Researcher: The target is a DUF4242 domain-containing protein from Actinophytocola sp., a family named for a domain of unknown function. The binder is an 87-residue minibinder. These are the sequences at the outset.
Target: MGGHGEREIGTPVGISPLLTQSRSGHTSDVDKHFIIDWTLPPSPLVDLHAAHRAIDEAGRRLTAEGEQVRCVYSTYAPSQHRWICLFAAASEDAVRKVHEIAQLPVPRIVAAIDLSLGDRQPT
Starting binder: MSKLEKLLIQAVFYLAMAEDMSEEKLRRVVRKTLEDFLRLVDDEEDKEKVRRLMEKLDNAKSKEELVEVFIEVIRLLYEAVKRERAQ

Modelled complex:
């Protein structure tokens, strides 16, 4: 996974956990993924970059303490007032703790499969 | 990031979740936000505005009225953060 580039690997057999094509949320035993989806008030009242940095800092601190969690992708749709975050984490609880450390309410956390990163195979 | 800006961010995200909260929980969140805000402002005019919002909170009789108060709180927070950044 780590330093390997983006590569497709066919499922040569169902032998490796990384080669499971299941949509049950088990893409890898290395990282799990979670989505958080905020619908924010329509008025531009908040510096989302600051909120993202708080989340990112909380993830780095928790990871340094041994509980792996980071915000992998963070995107905001202004016309919909939607802020969507993808986390790579050891558990849903780690994602919950990130929000508690950042002093944000804990939203609904949804288990997810990262289709772009779900099976990182070497070339 | 200042304490006022952290409070503003927190409040906006709580408002985004208000639909999923009971009236009792929303009231506690709004009160806590106002109490924290009162501790953080130095300006007497702002303190008076916060106290008026605390009175409005005490008089709110429905979840819809609580949301209205919370929006006023967030708006006042936003203006306070803007003034703080201009310094």
């Amino acid at each position: 996974m780590g330093g390997h580039g983006e590569r497709e690997i066919g499922t040569p057999v169902g032998i490796s956990p990384l080669l499971t094509q299941s949509r049950s949320g088990h893409t890898s035993d290395v990282d799990k993924h979670f989505i958080i989806d905020w619908t924010l008030p329509p008025s531009p009242l908040v510096d989302l970059h600051a909120a993202h940095r708080a989340i990112d800092e909380a993830g780095r601190r928790l990871t340094a303490e041994g509980e792996q969690v980071r915000c992998v992708y963070s995107t905001y749709a202004p016309s919909q007032h939607r802020w969507i975050c993808l986390f790579a984490a050891a558990s849903e609880d780690a994602v919950r703790k990130v929000h508690e450390i950042a002093q944000l309410p804990v939203p609904r956390i949804v288990a997810a499969i990262d289709l772009s990163l779900g099976d990182r195979q070497p070339t | 990031m200042s304490k006022l800006e952290k409070l503003l961010i927190q409040a906006v995200f709580y408002l985004a979740m208000a639909e999923d909260m009971s009236e009792e929980k929303l009231r506690r969140v709004v009160r806590k936000t106002l109490e924290d805000f009162l501790r953080l402002v130095d300006d007497e005019e702002d303190k008076e505005k916060v106290r008026r919002l605390m009175e409005k909170l005490d008089n709110a009789k429905s979840k819809e009225e609580l949301v209205e108060v919370f929006i006023e709180v967030i708006r006042l927070l936003y203006e306070a953060v803007k003034r703080e950044r201009a310094q």
What does the site look like?

Modeller: It is mostly nonpolar. Target residues Trp38, Leu40 and Trp83 lie on strands, Ala51 on a helix, and Pro41, Leu45, Val46 and the Gln103 to Arg108 stretch in loops. Asp47 and Arg108 add charge. The binder lays its first helix across this surface: its Phe13 reaches Trp38, Leu40, Ala51, Trp83, Leu104 and Pro105, while its Gln10 hydrogen-bonds to the backbone of target Gln103. Its fourth helix touches Leu45 through Ile74 and Tyr78. All of this is computed: the complexes are model-built, and the binding effects are predictions scored from them, not measurements.

Researcher: Start with D20E/Y78R. Is it predicted to weaken or strengthen binding to the target?

Modeller: Neither; it's predicted to hold about steady, so the starting design remains the best design so far. Binder Asp20, on helix 1, only grazes target Arg108, and Glu20 has no steady contact. On helix 4, Arg78 still lies against target Leu45, as Tyr78 did. That preserved contact may be why little changes.

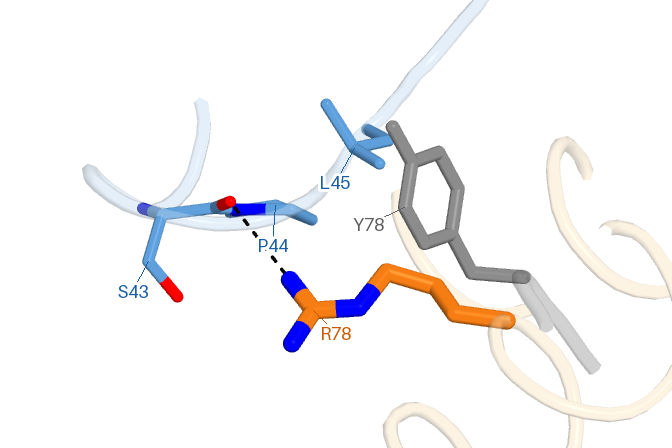
Close-up of Y78R, with the old side chain gray, the new one orange, and target residues Ser43, Pro44 and Leu45 blue. The close-ups each come from a single predicted structure, whose polar contacts are dashed; the description keeps to bonds found in a majority of the models.

Researcher: From that same starting design, if I introduce L8M/V12E/Y78W, is binding expected to go down?

Modeller: Yes, it's predicted to drop, and the edit isn't kept. Val12 sits on helix 1 against target Pro41 and Val46, Leu8 brushes Leu45, and Tyr78 covers Leu45 from helix 4. The new contacts can't be read reliably. A likely contributor is Glu12, which puts a charge where a nonpolar side chain had been, but the three changes aren't separated.

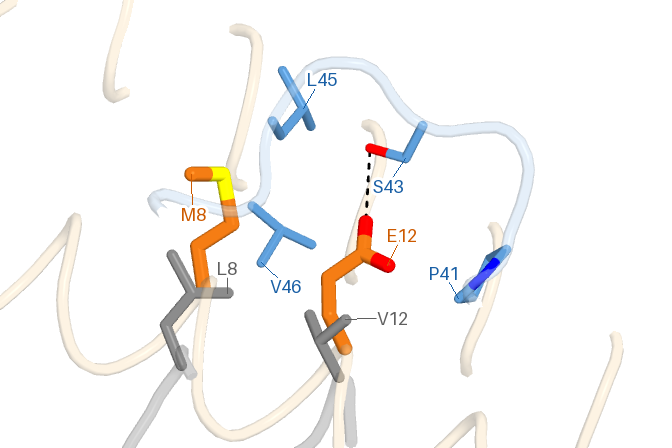
Close-up of V12E and L8M beside target residues Pro41, Ser43, Leu45 and Val46.

Researcher: Is the V12I/F13M variant predicted to be a stronger or weaker binder than the best design so far?

Modeller: Weaker, by prediction, so the starting design stays. Val12 touches target Pro41 and Val46; its neighbour Phe13 fills the space among Trp38, Leu40, Ala51, Trp83, Leu104 and Pro105. Met13 is still nonpolar but lacks the aromatic ring, which may suit this pocket less well. The variant's own contacts are uncertain, and the share owed to Ile12 is unknown.

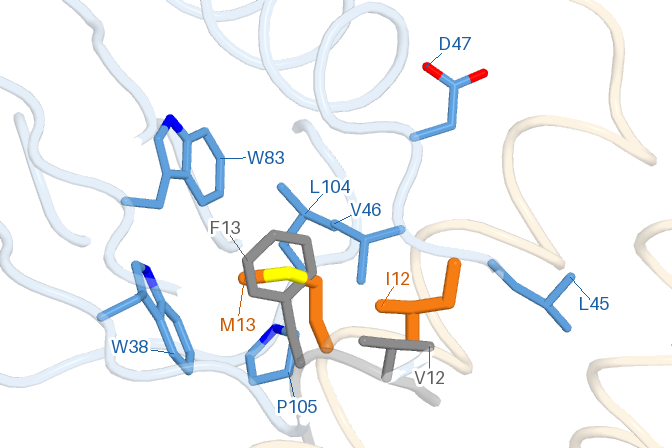
Close-up of F13M and V12I beside target residues Trp38, Leu45, Val46, Asp47, Trp83, Leu104 and Pro105.

Researcher: Next, A16L/R85G. Is it expected to weaken or strengthen binding?

Modeller: It's expected to weaken it, and the edit is dropped. Ala16 is a small residue on helix 1, close to target Trp38 and Leu40. Leu16 is also nonpolar but larger, so it may be too bulky there. Arg85, on helix 4, only grazes Asp47 before Gly85 removes its side chain. The model gives no dependable placement for either new residue.

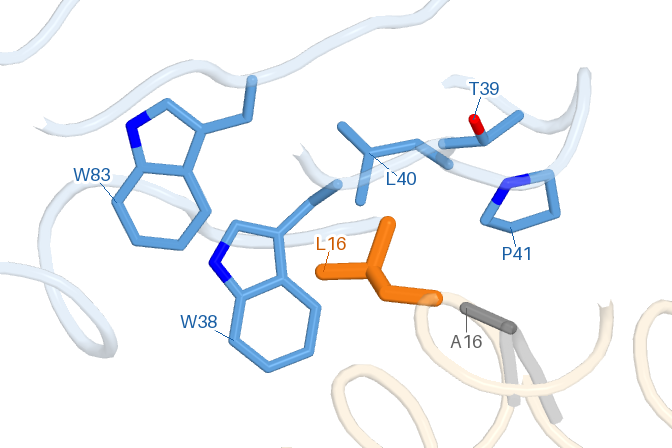
Close-up of A16L beside target residues Trp38, Thr39, Leu40, Pro41 and Trp83.

Researcher: If I introduce L8P/F13W, does predicted binding go down?

Modeller: Yes, it drops, and the starting design is still the one to beat. Trp13 keeps an aromatic side chain facing the pocket around target Trp38 and Trp83, but it is larger than Phe13 and may not fit. Pro8 is a second suspect, since proline tends to disrupt helices and Leu8 is on helix 1. The prediction can't divide the loss between them.

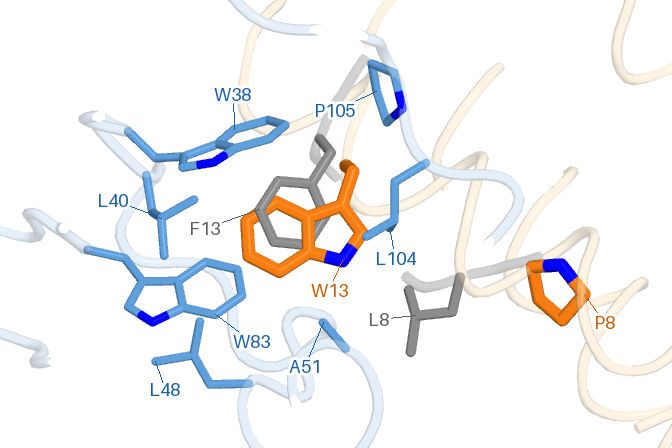
Close-up of F13W and L8P beside target residues Trp38, Leu40, Leu48, Ala51, Trp83, Leu104 and Pro105.

Researcher: Is the F13G/Y14F variant predicted to be stronger or weaker than the best design so far?

Modeller: Weaker, and it isn't carried forward. Gly13 has no side chain to replace Phe13 among target Trp38, Leu40, Ala51, Trp83, Leu104 and Pro105, which probably costs a good deal of nonpolar contact. Tyr14 meets Pro105; Phe14 keeps the ring but loses the hydroxyl. Its separate effect is unknown.

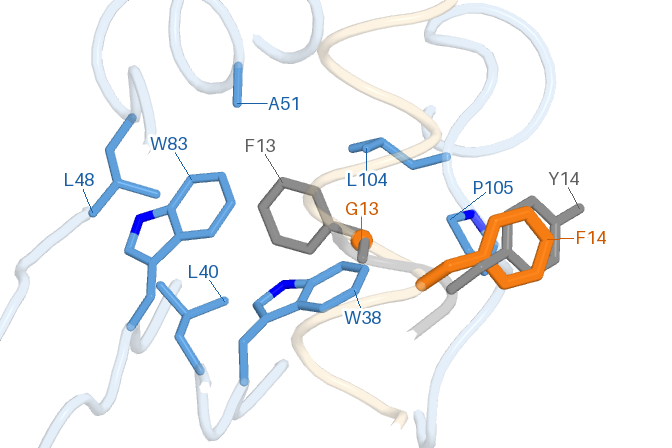
Close-up of F13G and Y14F beside target residues Trp38, Leu40, Leu48, Ala51, Trp83, Leu104 and Pro105.

Researcher: What about I9H/Q10N/L15R: is it predicted to weaken or strengthen binding?

Modeller: To weaken it; the starting design remains in place. Ile9 touches target Val46, Gln10 hydrogen-bonds to the backbone of Gln103, and Leu15 lies on Pro41. The edit brings more polar side chains to two nonpolar contacts and shortens the one at position 10. Any of these could hurt, and the new contacts aren't resolved well enough to choose.

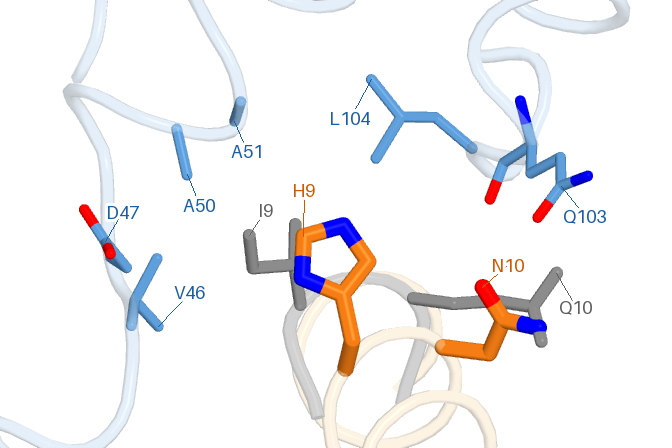
Close-up of I9H and Q10N beside target residues Val46, Asp47, Ala50, Ala51, Gln103 and Leu104.

Researcher: If I introduce I9M/M17I, is binding expected to go down?

Modeller: No, it's predicted to go up, and this becomes the best design so far. Met9 keeps the contact with target Val46 and adds Ala51 and Leu104, perhaps because its side chain is longer. Ile17 holds Trp38 and Pro105 but gives up Met17's contacts with Val106 and Pro107. The gain belongs to the pair; neither change is tested alone.

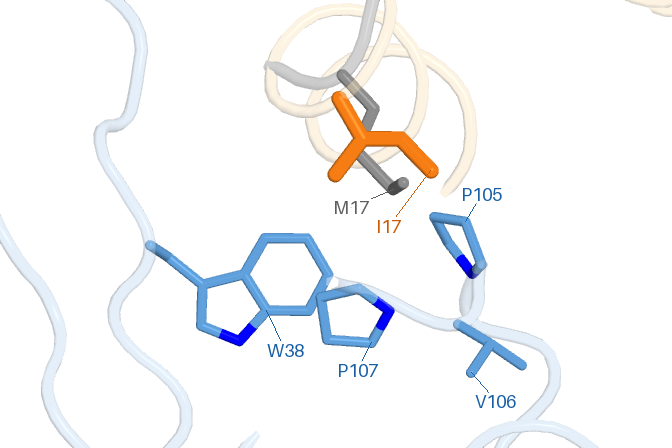
Close-up of M17I beside target residues Trp38, Pro105, Val106 and Pro107.

Researcher: Building on that design, is K3R/I17Q predicted to be a stronger or weaker binder?

Modeller: Weaker, so Lys3 and Ile17 stay. Lys3 has no steady target contact, and Arg3 keeps its positive charge. Ile17 rests on target Trp38 and Pro105, where the polar Gln17 is probably a poorer match, though its modelled position is uncertain.

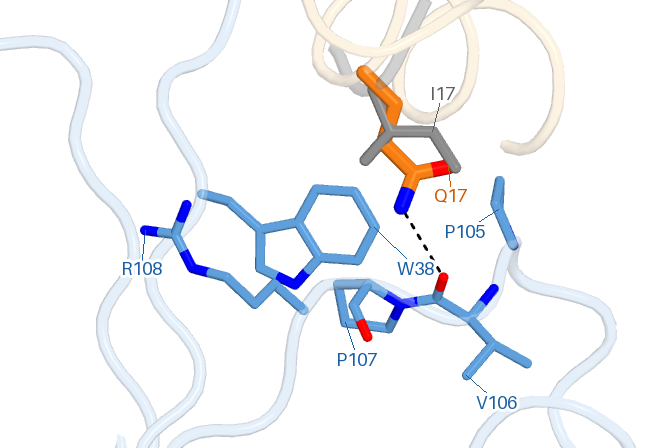
Close-up of I17Q beside target residues Trp38, Pro105, Val106, Pro107 and Arg108.

Researcher: Does A16G/I17A weaken or strengthen the predicted binding?

Modeller: It weakens it, by a large margin, and is set aside. Ala16 touches target Leu40, and Ile17 touches Trp38 and Pro105. Both replacements are smaller, so lost nonpolar contact is a reasonable inference, but the variant's interface isn't predicted clearly enough to confirm it.

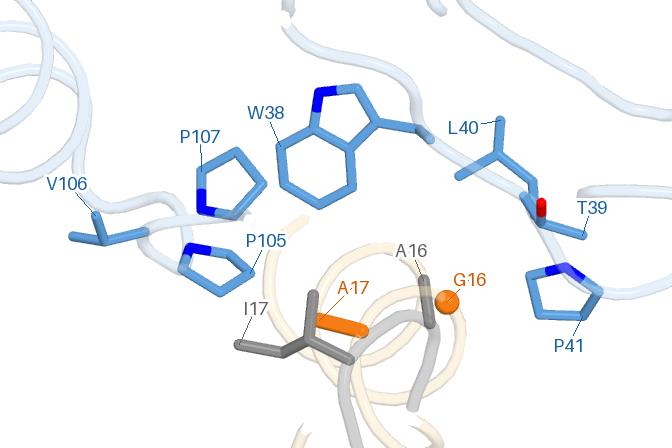
Close-up of I17A and A16G beside target residues Trp38, Thr39, Leu40, Pro41, Pro105, Val106 and Pro107.

Researcher: If I introduce Y14W/I17Y, does predicted binding go down?

Modeller: No, it goes up, and by a lot; this is now the best design so far. Tyr14 met only target Pro105, whereas Trp14 also covers Gln103 and Leu104 and hydrogen-bonds to the backbone of Gln103. Tyr17 leaves Trp38 but gains Val106 and Pro107, plus a hydrogen bond to the backbone of Val106. Gln10 switches its hydrogen bond from Gln103 to Ala102. The added aromatic and polar contacts plausibly help together.

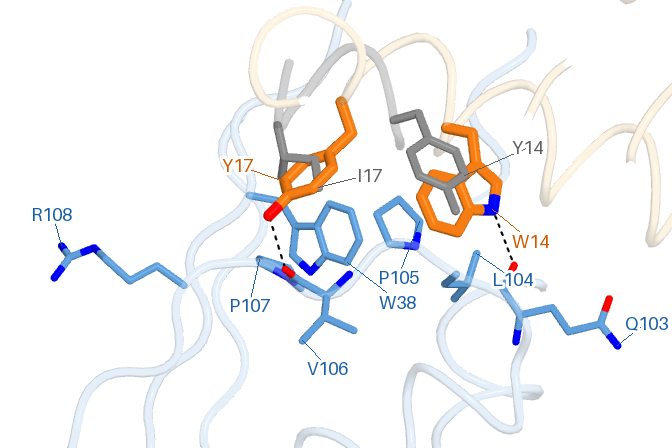
Close-up of I17Y and Y14W beside target residues Trp38, Gln103, Leu104, Pro105, Val106, Pro107 and Arg108.

Researcher: Is W14M/Y17W predicted to be stronger or weaker than that new best?

Modeller: Far weaker, so Trp14 and Tyr17 are retained. Met14 can't supply the ring or the hydrogen bond that Trp14 directs to target Gln103. Trp17 stays aromatic but lacks the hydroxyl of Tyr17, which contacts Pro105, Val106 and Pro107. Those losses may matter, though the edit doesn't show which weighs more.

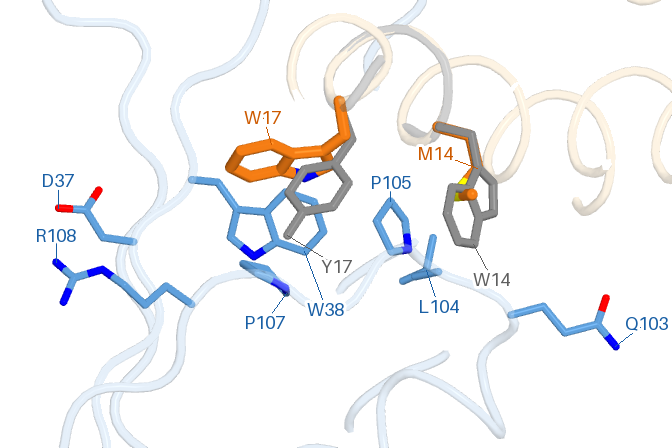
Close-up of Y17W and W14M, laid onto the earlier design's pose, beside target residues Asp37, Trp38, Gln103, Leu104, Pro105, Pro107 and Arg108.

Researcher: Is K6R/Y78H expected to weaken or strengthen binding?

Modeller: To strengthen it, and the edit is carried forward. Lys6, on helix 1, has no steady target contact; Arg6 forms a salt bridge with target Glu57. On helix 4, His78 keeps Tyr78's contact with Leu45. The new charge pairing may explain the gain, but His78 isn't tested separately.

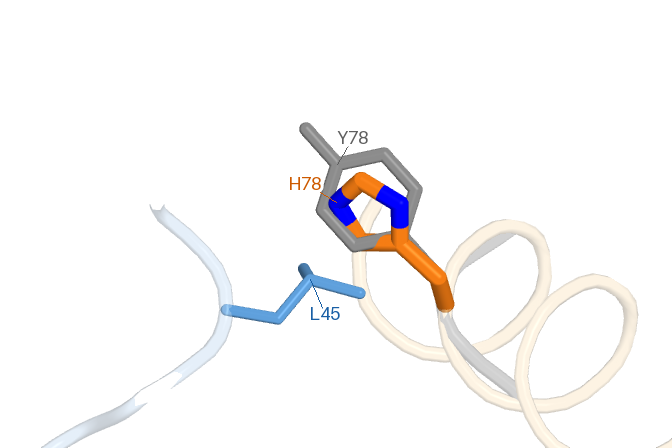
Close-up of Y78H beside target residue Leu45.

Researcher: Now L8G/W14Y/Y17I on top of that. Is binding expected to go down?

Modeller: No, it's predicted to go up, making this the best design so far. The contacts don't readily explain why. Tyr14 keeps only target Pro105 and loses Trp14's hydrogen bond; Ile17 regains Trp38 but loses the one to Val106. Gly8 just grazes Leu45. The whole pose shifts: Met9 now reaches Val46 and Asp47, Met1 meets Asp47, and Arg6 loses its salt bridge with Glu57. Only the combination can be credited.

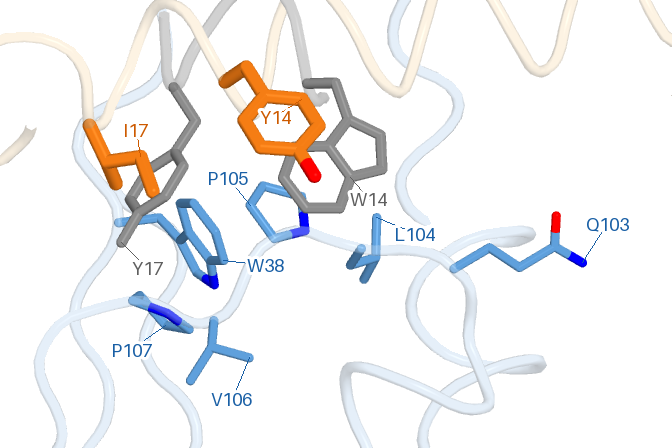
Close-up of Y17I and W14Y beside target residues Trp38, Gln103, Leu104, Pro105, Val106 and Pro107.

Researcher: Is the G8W/A16T variant predicted to be stronger or weaker than this one?

Modeller: Far weaker, so Gly8 and Ala16 stay. Gly8 sits lightly by target Leu45, and Trp8 is a very large replacement. Ala16 touches Leu40, where Thr16 adds both bulk and polarity. Either could be poorly accommodated, but the new contacts are too uncertain to tell.

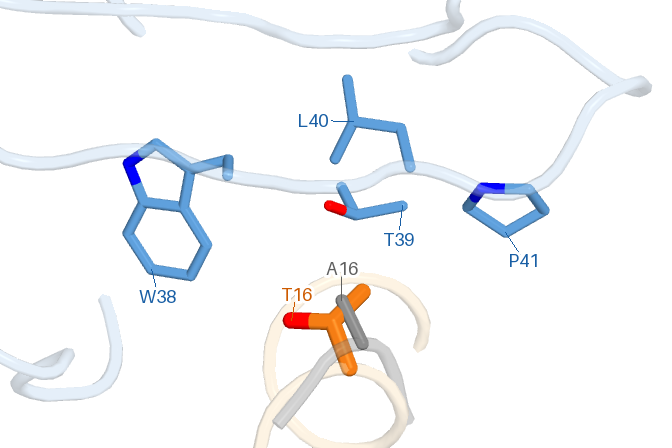
Close-up of A16T beside target residues Trp38, Thr39, Leu40 and Pro41.

Researcher: Does M9F/L15I weaken or strengthen predicted binding?

Modeller: It weakens it greatly, and Met9 and Leu15 are kept. Phe9 actually holds target Val46, Asp47 and Ala51 and adds Leu104. Elsewhere, though, Ile15 makes a fainter contact with Pro41 than Leu15 did, Met1 loses Asp47, and Phe13 loses Ala51. Those losses may outweigh the gain, though they hardly account for so large a drop.

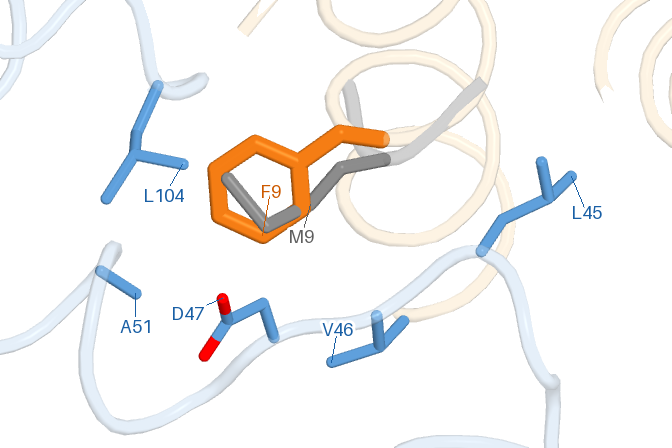
Close-up of M9F beside target residues Leu45, Val46, Asp47, Ala51 and Leu104.

Researcher: If I introduce Y14I/L15P, is binding expected to go down?

Modeller: Yes, it's predicted to drop sharply, and the edit is rejected. Tyr14 meets target Pro105 and Leu15 meets Pro41. Ile14 removes an aromatic ring, while Pro15 may disturb helix 1. With both changed and no reliable new contacts, the blame can't be assigned.

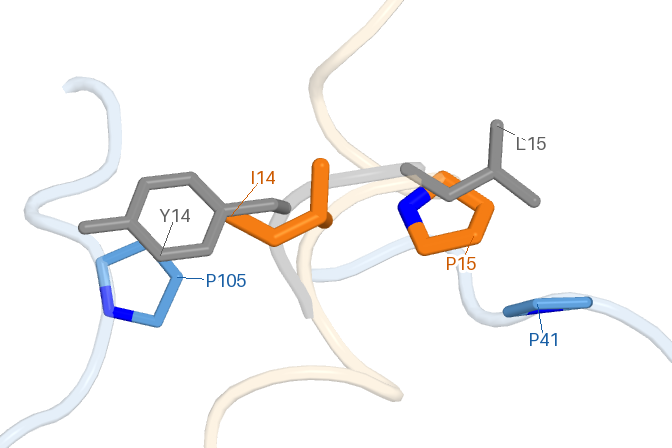
Close-up of Y14I and L15P beside target residues Pro41 and Pro105.

Researcher: And is Y14P/A16K predicted to be stronger or weaker than the best design so far?

Modeller: Far weaker, leaving that design unchanged. Pro14 removes the ring beside target Pro105 and may disrupt the helix; Lys16 puts a long, charged side chain where small Ala16 met Leu40. Both are plausible causes, but they arrive together.

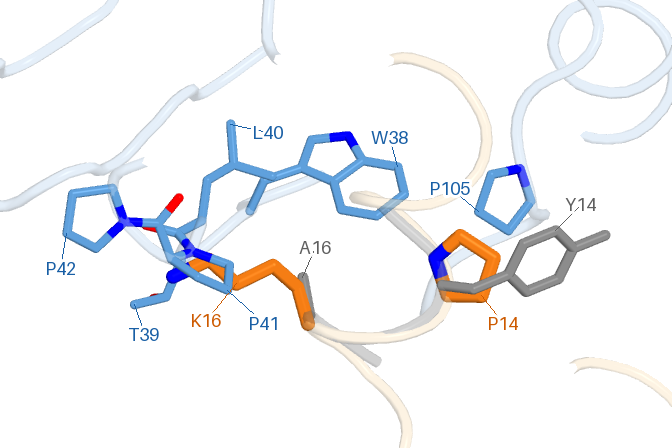
Close-up of A16K and Y14P, laid onto the earlier design's pose, beside target residues Trp38, Thr39, Leu40, Pro41, Pro42 and Pro105.

Researcher: Which design is best overall, then?

Modeller: The one reached with L8G/W14Y/Y17I. Against the starting design it carries K6R, L8G, I9M, M17I and Y78H, and its predicted binding is far stronger.
Final binder: MSKLERLGMQAVFYLAIAEDMSEEKLRRVVRKTLEDFLRLVDDEEDKEKVRRLMEKLDNAKSKEELVEVFIEVIRLLHEAVKRERAQ

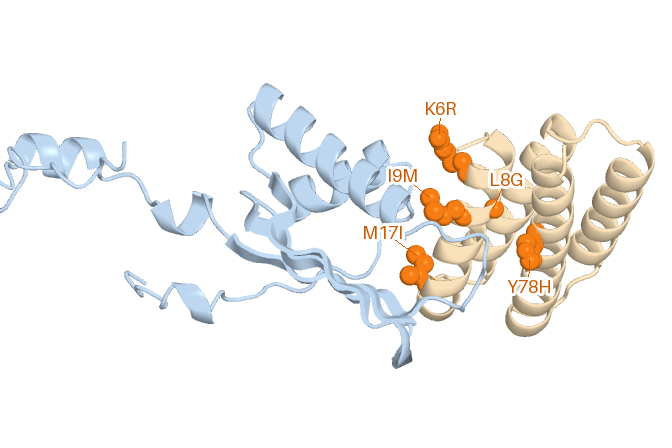
The whole final complex, with the target pale blue, the binder pale orange, and the side chains that differ from the start shown as orange spheres.

Researcher: So what does this target want from a binder?

Modeller: The predictions favor a mostly nonpolar first helix. Phe13 is its centre, among target Trp38, Leu40, Val46, Ala51, Trp83, Leu104 and Pro105; Met, Trp and Gly there all appear in weaker variants. Position 16 favors small Ala: Leu, Gly, Thr and Lys all accompany losses. Val12 and Leu15 suit the nonpolar patch around Pro41, and Met9 serves Val46 and Ala51.

Position 14 favors Tyr or Trp near Pro105. Position 17 accepts Met, Ile or Tyr in leading designs, while Gln, Ala and Trp come with losses. Gln10 is worth keeping for its hydrogen bond to the backbone of Gln103, and Asp20 for its modelled salt bridge with Arg108. Position 78 is more forgiving: Tyr, Arg and His all keep Leu45 covered.

What the predictions advise against is charge at the nonpolar contacts, proline within helix 1, and resizing Phe13 or Ala16. Since every edit here changes at least two residues, these are leanings for each position, not isolated effects.